Student: The target is the FAD assembly factor SdhE from Alphaproteobacteria: MAGHMNRELLLKEVKYRASYRGTLELDNVCRSLLPHLESLDDAELAAIAELLQQGENHLMSWLVEGGDVPEEWQLQVGLVRHFFKNRDKAVA

The starting design is a 93-residue minibinder: SEAIELFRAKLKARRLLREKPLSPRAAERIREEARGSSPRIARLADEVYEAARRGRGSARSLMIKALVAMFDERDEERVIELVRAIARVIEED

This is the structural model for those sequences.
Amino acid sequence: MAGHMNRELLLKEVKYRASYRGTLELDNVCRSLLPHLESLDDAELAAIAELLQQGENHLMSWLVEGGDVPEEWQLQVGLVRHFFKNRDKAVA
Amino acid sequence: SEAIELFRAKLKARRLLREKPLSPRAAERIREEARGSSPRIARLADEVYEAARRGRGSARSLMIKALVAMFDERDEERVIELVRAIARVIEED
């Protein structure tokens, strides 16, 4: 029960944070996550949620401007970039 | 779905890399597993091995860089198998 509620709340948080960012460019990149969220497990969702909680300036640098990504965020940024690059392909 | 499976396996590998240094033995096994991969991935695996042999903390950073580069590989099935093998090698070390 608790784990089930935690996933629903985590999904809502990630959907919100991916949908509402401070710039159009960041909005577009982060929204590429939306079709894939239901396929992620709880640990993966948590890792993405932690990325999306980082500051707007950092996310702009890492996801939009091509700045150096700290090691702890590199895999999450890599996934988001991959989804953005492939956003026009059918979701499996 | 393949990108998600790759992400899942890569997160496991990163977690294991944070728990202990990448040994030269594990790095050599990873290099052997990577031989059938693209020249880019094989070269990164060589760099990981050289850093691990020197006992440098850069081995972890290079391994993470290699895992990120694998999002761009064409042969997704081979890459999934490689990432899983990497995680297994690190775990067994």

How does it sit?

Tutor: Every structure and binding outcome here is computed, not measured. The binder uses two helices. On helix 1, Ile4 and Phe7 cover a largely hydrophobic target patch including Leu40, Leu75, Leu79 and Phe83, while Arg8 pairs with the target's Asp41 and Glu44. Helix 4 follows the target from Glu71 to Lys85. Each design is compared with the parent, the best so far, and swaps always name binder residues.

Student: The first design has p.Phe7Trp, p.Arg14Glu and p.Phe71Tyr. Phe7 touches target Glu44, Leu75, Gln76 and Leu79; Arg14 hydrogen-bonds to target Glu72 and Gln76; Phe71 covers target Gly78, Leu79 and His82. What happens?

Tutor: It is a much poorer predicted binder. Trp7 and Tyr71 add contacts, but Glu14 loses both hydrogen bonds. An acid near target Glu72 may be repelled, though no swap is isolated.

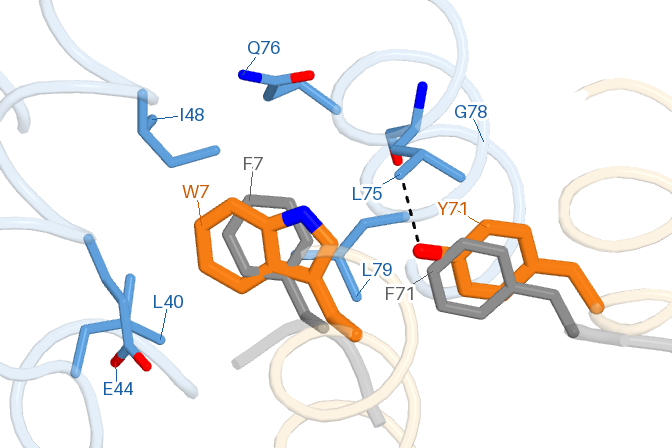
p.Phe7Trp and p.Phe71Tyr near target Leu75 and Leu79, with old side chains gray, new ones orange and target residues blue. These views use one predicted model apiece and draw its polar contacts as dashes; some don't hold up in repeat predictions, and the text doesn't count them.

Student: What about p.Arg14Gln, p.Arg18Met and p.Arg60Tyr? Arg14 bonds as before, Arg18 grazes target Glu72, and Arg60 forms a salt bridge with target Glu71.

Tutor: These are expected to reduce affinity sharply, and the binder cannot be placed reliably. Removing three positive charges near acidic target residues may be too much.

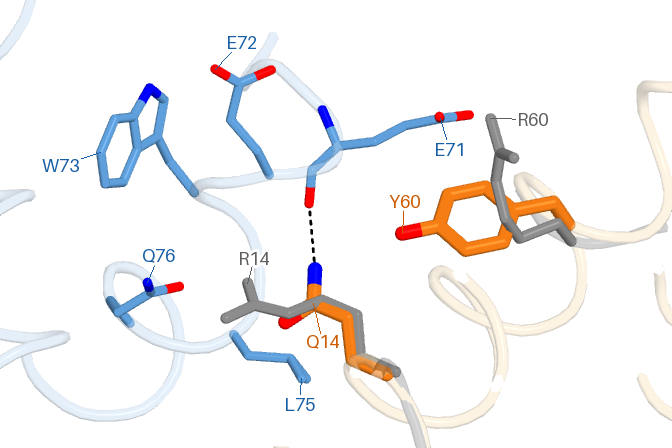
p.Arg14Gln and p.Arg60Tyr with target Glu71, Glu72 and Gln76.

Student: And p.Ile64Arg alone? Ile64 rests against target Glu71 and Gln74.

Tutor: That is a poorer predicted binder. Arg64 pairs with target Glu71, but the binder's Arg60 loses that bridge. The swap apparently trades one bridge for another while giving up packing.

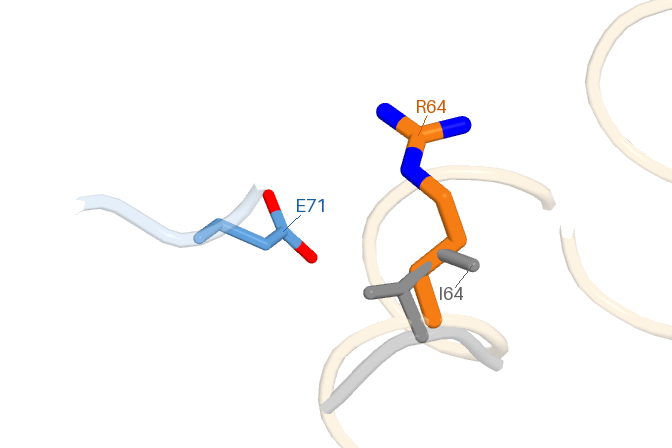
p.Ile64Arg beside target Glu71, with the old binder laid onto the new pose.

Student: Take p.Ser1Met, p.Ile4Val and p.Val68Ile. Ser1 brushes target Ala92, Ile4 meets target Ser39, Leu40 and Phe83, and Val68 meets target Gln74 and Leu75.

Tutor: Predicted affinity falls steeply. Met1 finds no steady partner, Ile68 keeps the same ones, and Val4 no longer reaches target Phe83. The shorter side chain may underfill that patch.

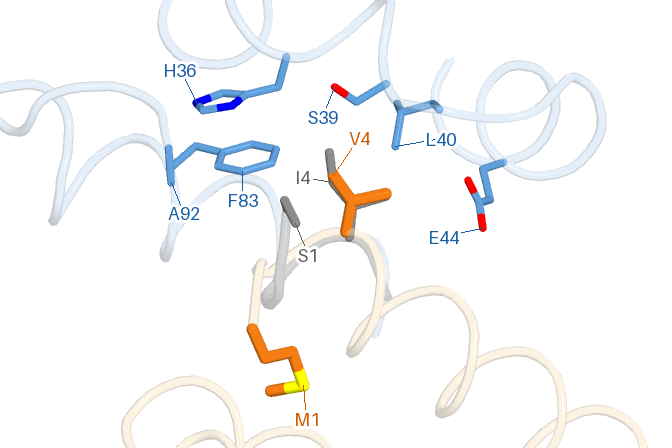
p.Ile4Val and p.Ser1Met with target Leu40, Phe83 and Ala92.

Student: Suppose p.Ile4Val and p.Val68Ile come with p.Lys65Met, where Lys65 skims target Gln74?

Tutor: This is also a far poorer predicted binder, with no dependable pose. The two repeated swaps are suspects, but neither is tested alone.

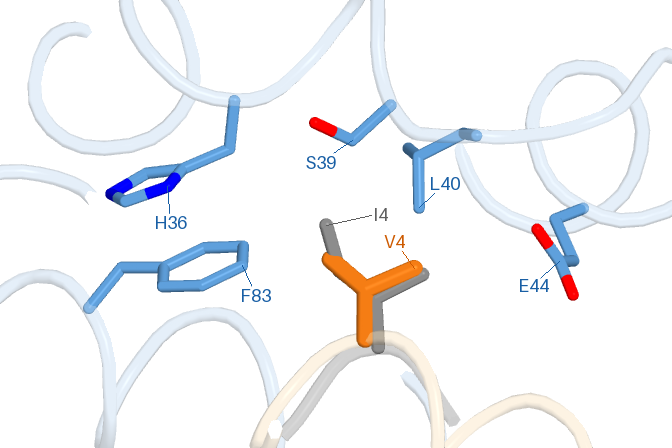
p.Ile4Val near target Ser39, Leu40 and Phe83.

Student: Then p.Ile4Thr, p.Leu11Phe and p.Leu67Tyr? Ile4 sits in its patch, Leu11 touches target Glu44, and Leu67 grazes target Leu75.

Tutor: They are expected to reduce affinity greatly. Phe11 adds target Ala43 and Ala47, and Tyr67 stays marginal, while Thr4 keeps only target Ser39. A small polar residue probably suits the greasy patch badly.

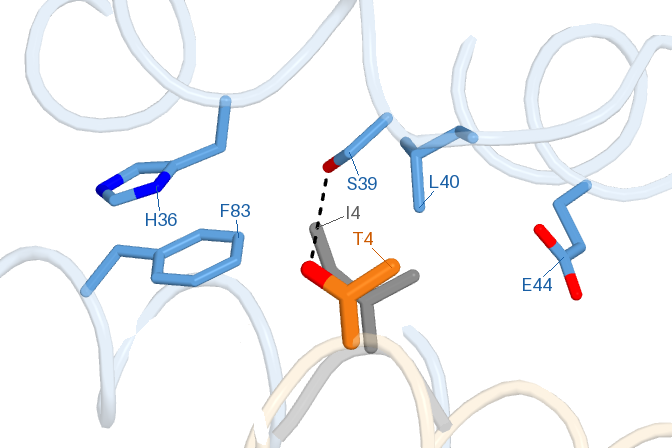
p.Ile4Thr near target Ser39, Leu40 and Phe83.

Student: How about p.Glu32Arg, p.Ser61Ala, p.Ile64Thr and p.Val68Ala? Glu32 has no steady partner, Ser61 hydrogen-bonds to target Glu71, and Ile64 and Val68 both lean on target Gln74.

Tutor: The set is expected to enhance affinity, and this design becomes the parent. Thr64 takes over hydrogen bonding to target Glu71 from position 61, Ala68 still meets target Gln74, and Arg32 stays unengaged. Smaller side chains may let helix 4 settle better, but the credit belongs to the group.

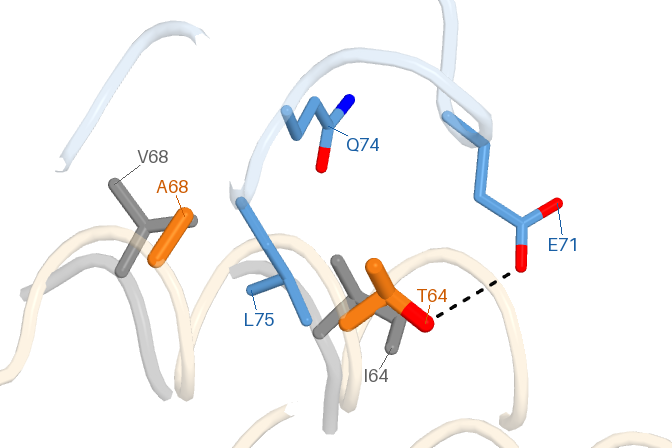
p.Ile64Thr and p.Val68Ala with target Glu71, Gln74 and Leu75.

Student: Consider p.Phe7His, p.Arg8Tyr, p.Arg60Gly and p.Glu73Ser. Phe7 sits by target Leu75 and Leu79, both arginines make salt bridges, and Glu73 brushes target His82, Asn86 and Lys89.

Tutor: The result is a much poorer predicted binder whose placement is uncertain. Losing the bridges while making the central ring more polar plausibly removes too many anchors.

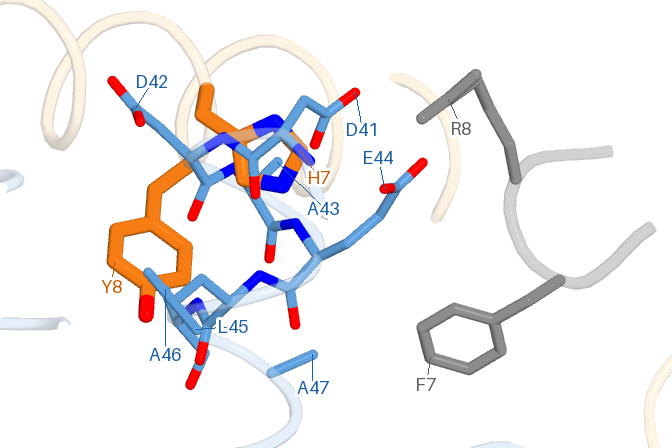
p.Phe7His and p.Arg8Tyr near target Asp41 and Glu44, with the variant laid onto the earlier pose.

Student: What of p.Phe7Trp by itself, at that site among target Glu44, Leu75, Gln76 and Leu79?

Tutor: It gives a better predicted binder and the new parent. Trp7 keeps those partners, reaches target Ile48 and hydrogen-bonds to the backbone of target Leu75. The larger ring, with its NH donor, seems to fill the site more fully. Its earlier failure presumably reflects the accompanying swaps or the different parent.

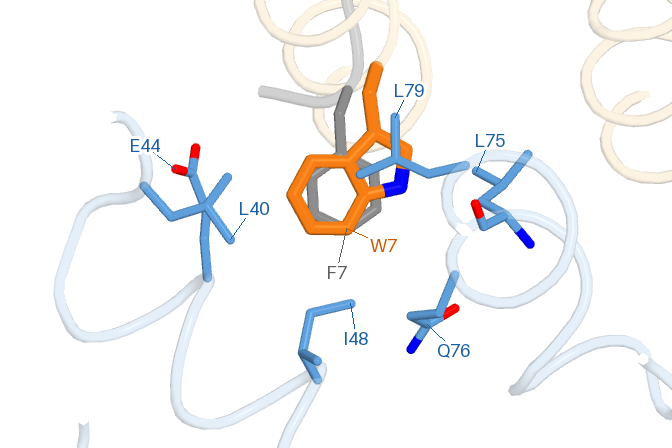
p.Phe7Trp among target Ile48, Leu75 and Leu79.

Student: Now p.Trp7Phe, p.Arg14Gln and p.Arg60Pro? Trp7 has those contacts, Arg14 bonds to the backbone of target Glu72, and Arg60 bridges to target Glu71.

Tutor: Expect a large reduction in affinity. Phe7 loses target Ile48 and the backbone bond, Gln14 only touches target Leu75, and Pro60 has no steady partner. Proline might also disturb helix 4.

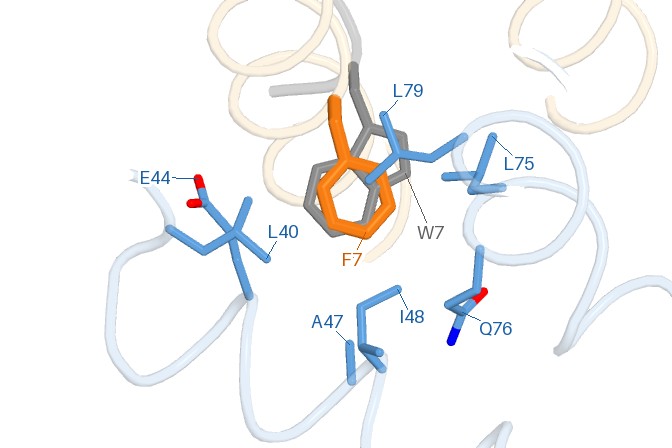
p.Trp7Phe near target Ile48, Leu75 and Leu79.

Student: And p.Trp7Phe and p.Arg14Gln with p.Glu33Ala, where Glu33 makes no lasting target contact?

Tutor: Again the predicted binder is far poorer. Positions 7 and 14 lose the same contacts, and Ala33 gains none. Proline is therefore unlikely to be the whole explanation for the previous result.

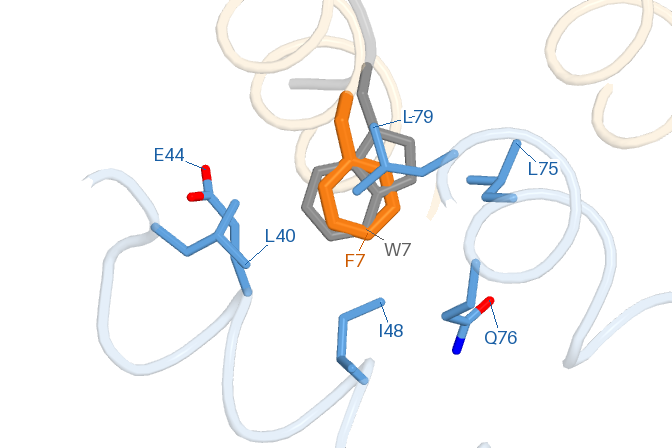
p.Trp7Phe with target Glu44, Ile48 and Leu75.

Student: What does p.Arg8Lys do? In this parent, Arg8 bridges to target Glu44 and bonds to the backbone of target Ser39.

Tutor: It is expected to reduce affinity markedly. Lys8 lies against target Glu44 but makes neither bond. The charge is unchanged, so arginine's reach and multiple hydrogen-bond donors probably matter.

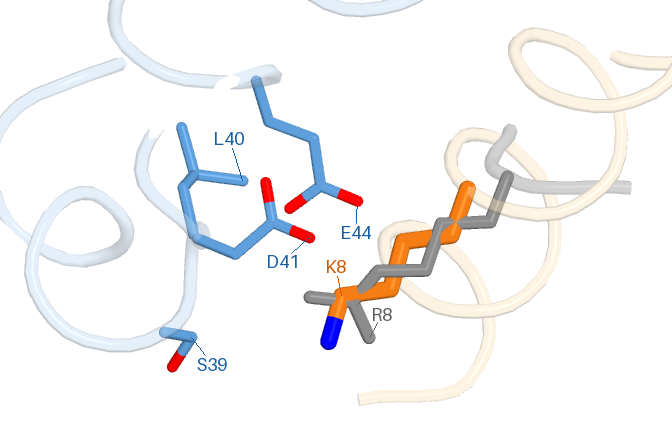
p.Arg8Lys with target Ser39, Asp41 and Glu44.

Student: And p.Glu76Leu? Glu76, on helix 5, only brushes target Lys89.

Tutor: Predicted affinity drops a long way. Leu76 has no steady partner, and the binder's Thr64 and Phe71 lose some packing. A lost charge attraction might contribute, but the contacts hardly explain so large a change.

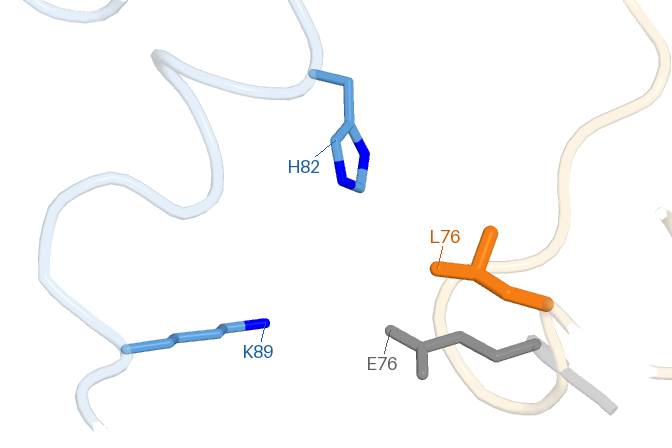
p.Glu76Leu near target His82 and Lys89.

Student: What about p.Ala3Phe, p.Trp7Met and p.Lys65Arg? Ala3 skims target Leu79, His82 and Phe83, Trp7 fills its site, and Lys65 has a backbone hydrogen bond with target Gln74.

Tutor: They make a much poorer predicted binder, without a trustworthy pose. Phe3 may crowd the target, and Met7 lacks a ring.

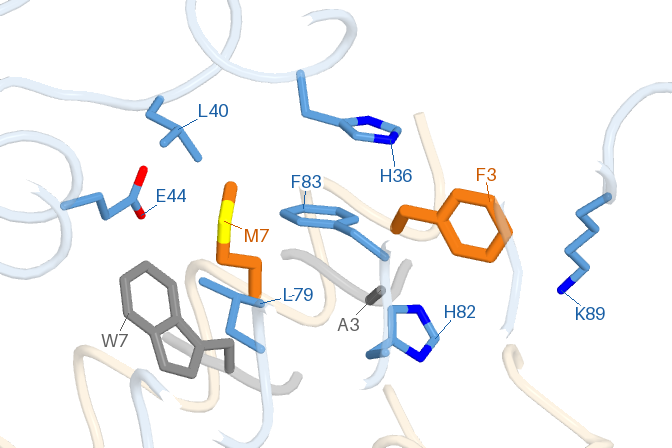
p.Trp7Met and p.Ala3Phe near target Leu79, His82 and Phe83.

Student: Would p.Trp7Arg alone differ, given that Trp7 touches target Glu44 as well as Ile48, Leu75 and Leu79?

Tutor: It too is expected to reduce affinity severely, and no clear pose emerges. Despite the nearby acid, burying a charge among those hydrophobic residues is probably costly.

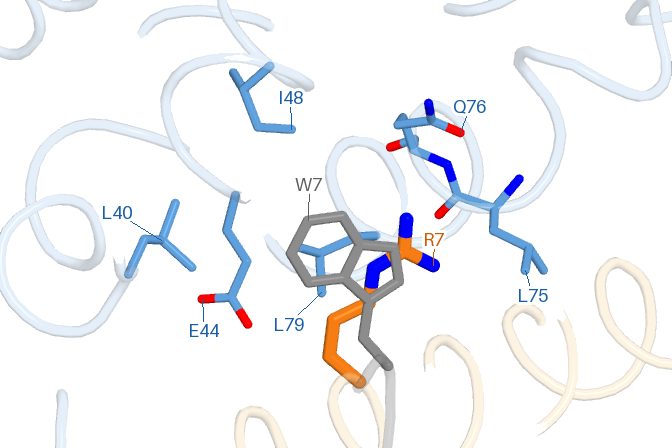
p.Trp7Arg among target Glu44, Leu75 and Leu79, with the variant laid onto the earlier pose.

Student: Take p.Ile4Val, p.Leu11Val, p.Lys65Arg and p.Glu76Ser. Ile4 meets target Leu40 and Phe83, Leu11 meets target Leu75, and Lys65 and Glu76 sit as before.

Tutor: This is a far poorer predicted binder. Val4 loses target Phe83, Val11 and Arg65 merely graze their partners, and Ser76 has none. Several weakened contacts may add up.

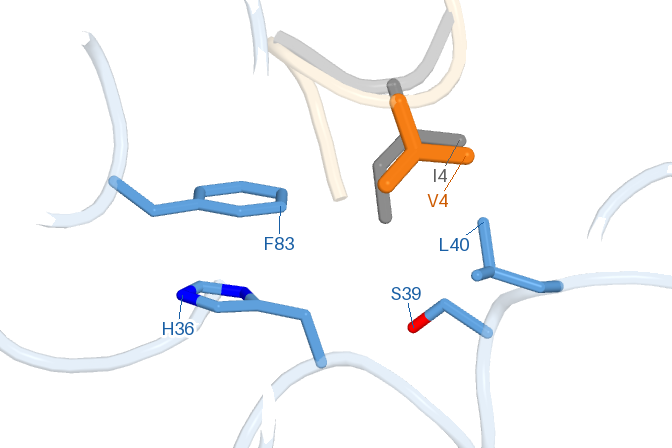
p.Ile4Val near target Leu40 and Phe83.

Student: How do p.Lys10Trp, p.Ala61Ser and p.Lys65Phe fare? Lys10 leans on target Leu75, Ala61 brushes target Glu71, and Lys65 bonds with target Gln74.

Tutor: Affinity is expected to fall sharply, and the binder's position is unresolved. Two bulky rings may not fit here.

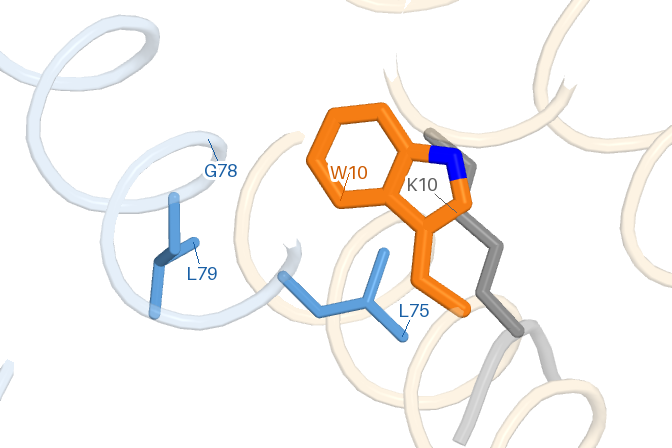
p.Lys10Trp near target Leu75, Gly78 and Leu79.

Student: And p.Ala61Leu, p.Ala68Val and p.Asp72Glu? The alanines lie by target Glu71 and Gln74 respectively, and Asp72 bridges to target Lys85.

Tutor: A much poorer predicted binder results. Leu61 and Val68 touch those partners, but Glu72 loses the bridge, and the binder's Thr64 and Phe71 leave target Leu75. Added bulk may shift helix 4.

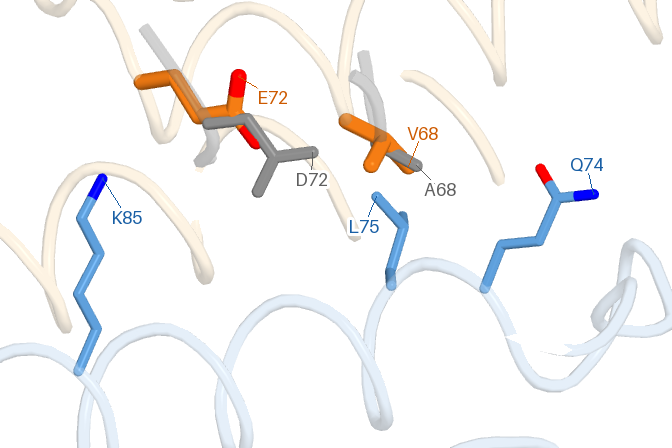
p.Ala68Val and p.Asp72Glu with target Gln74, Leu75 and Lys85.

Student: What about p.Trp7Phe, p.Lys10Ala and p.Arg14Gln? All three old residues touch target Leu75, and Arg14 also bonds to target Glu72.

Tutor: Together they are expected to enhance affinity, so all are kept. Each still touches target Leu75, though the hydrogen bonds from positions 7 and 14 go. The binder's Arg8 regains target Asp41, but it also did so in the two poorer designs sharing these swaps at 7 and 14. That points toward Ala10, which may relieve crowding or stabilize the helix, although it is never tested alone.

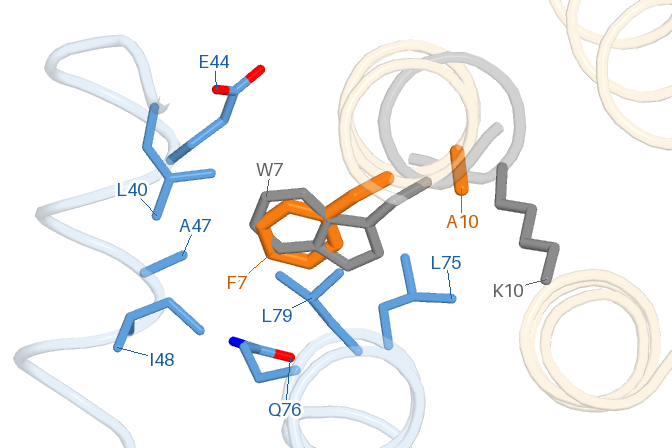
p.Trp7Phe and p.Lys10Ala near target Glu44, Leu75 and Leu79.

Student: Which design is best overall?

Tutor: That last one, a far better predicted binder than the start, with a confidently modelled interface. It carries p.Lys10Ala, p.Arg14Gln, p.Glu32Arg, p.Ser61Ala, p.Ile64Thr and p.Val68Ala: SEAIELFRAALKAQRLLREKPLSPRAAERIRREARGSSPRIARLADEVYEAARRGRGSARALMTKALAAMFDERDEERVIELVRAIARVIEED

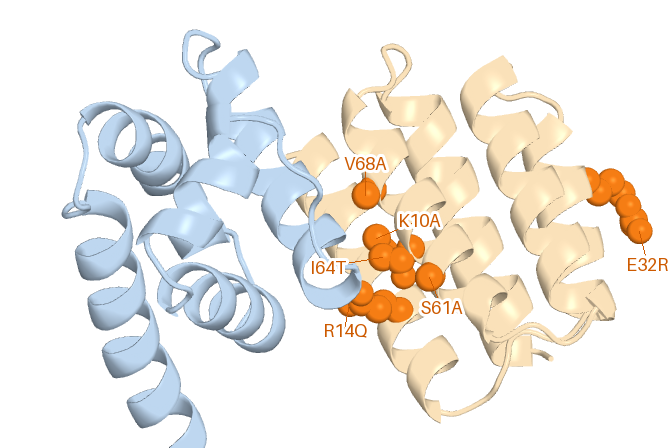
The final complex, target pale blue and binder pale orange, with side chains that differ from the start as orange spheres.

Student: So what does this target want from a binder?

Tutor: The predictions favor an aromatic ring at binder position 7 against target Leu75 and Leu79, either Trp or Phe depending on its neighbors. They favor Ile4 reaching target Leu40 and Phe83, with Phe71 over target Gly78 and Leu79. Arginines at 8 and 60 suit the acidic spots, target Asp41 and Glu44 for the first and Glu71 for the second. Small residues at 10, 61, 64 and 68 do well, though that evidence comes from combinations.

Single swaps argue against arginine at 7 or 64, lysine at 8 and leucine at 76. Less directly, the predictions discourage shortening Ile4 or adding bulk along helix 4.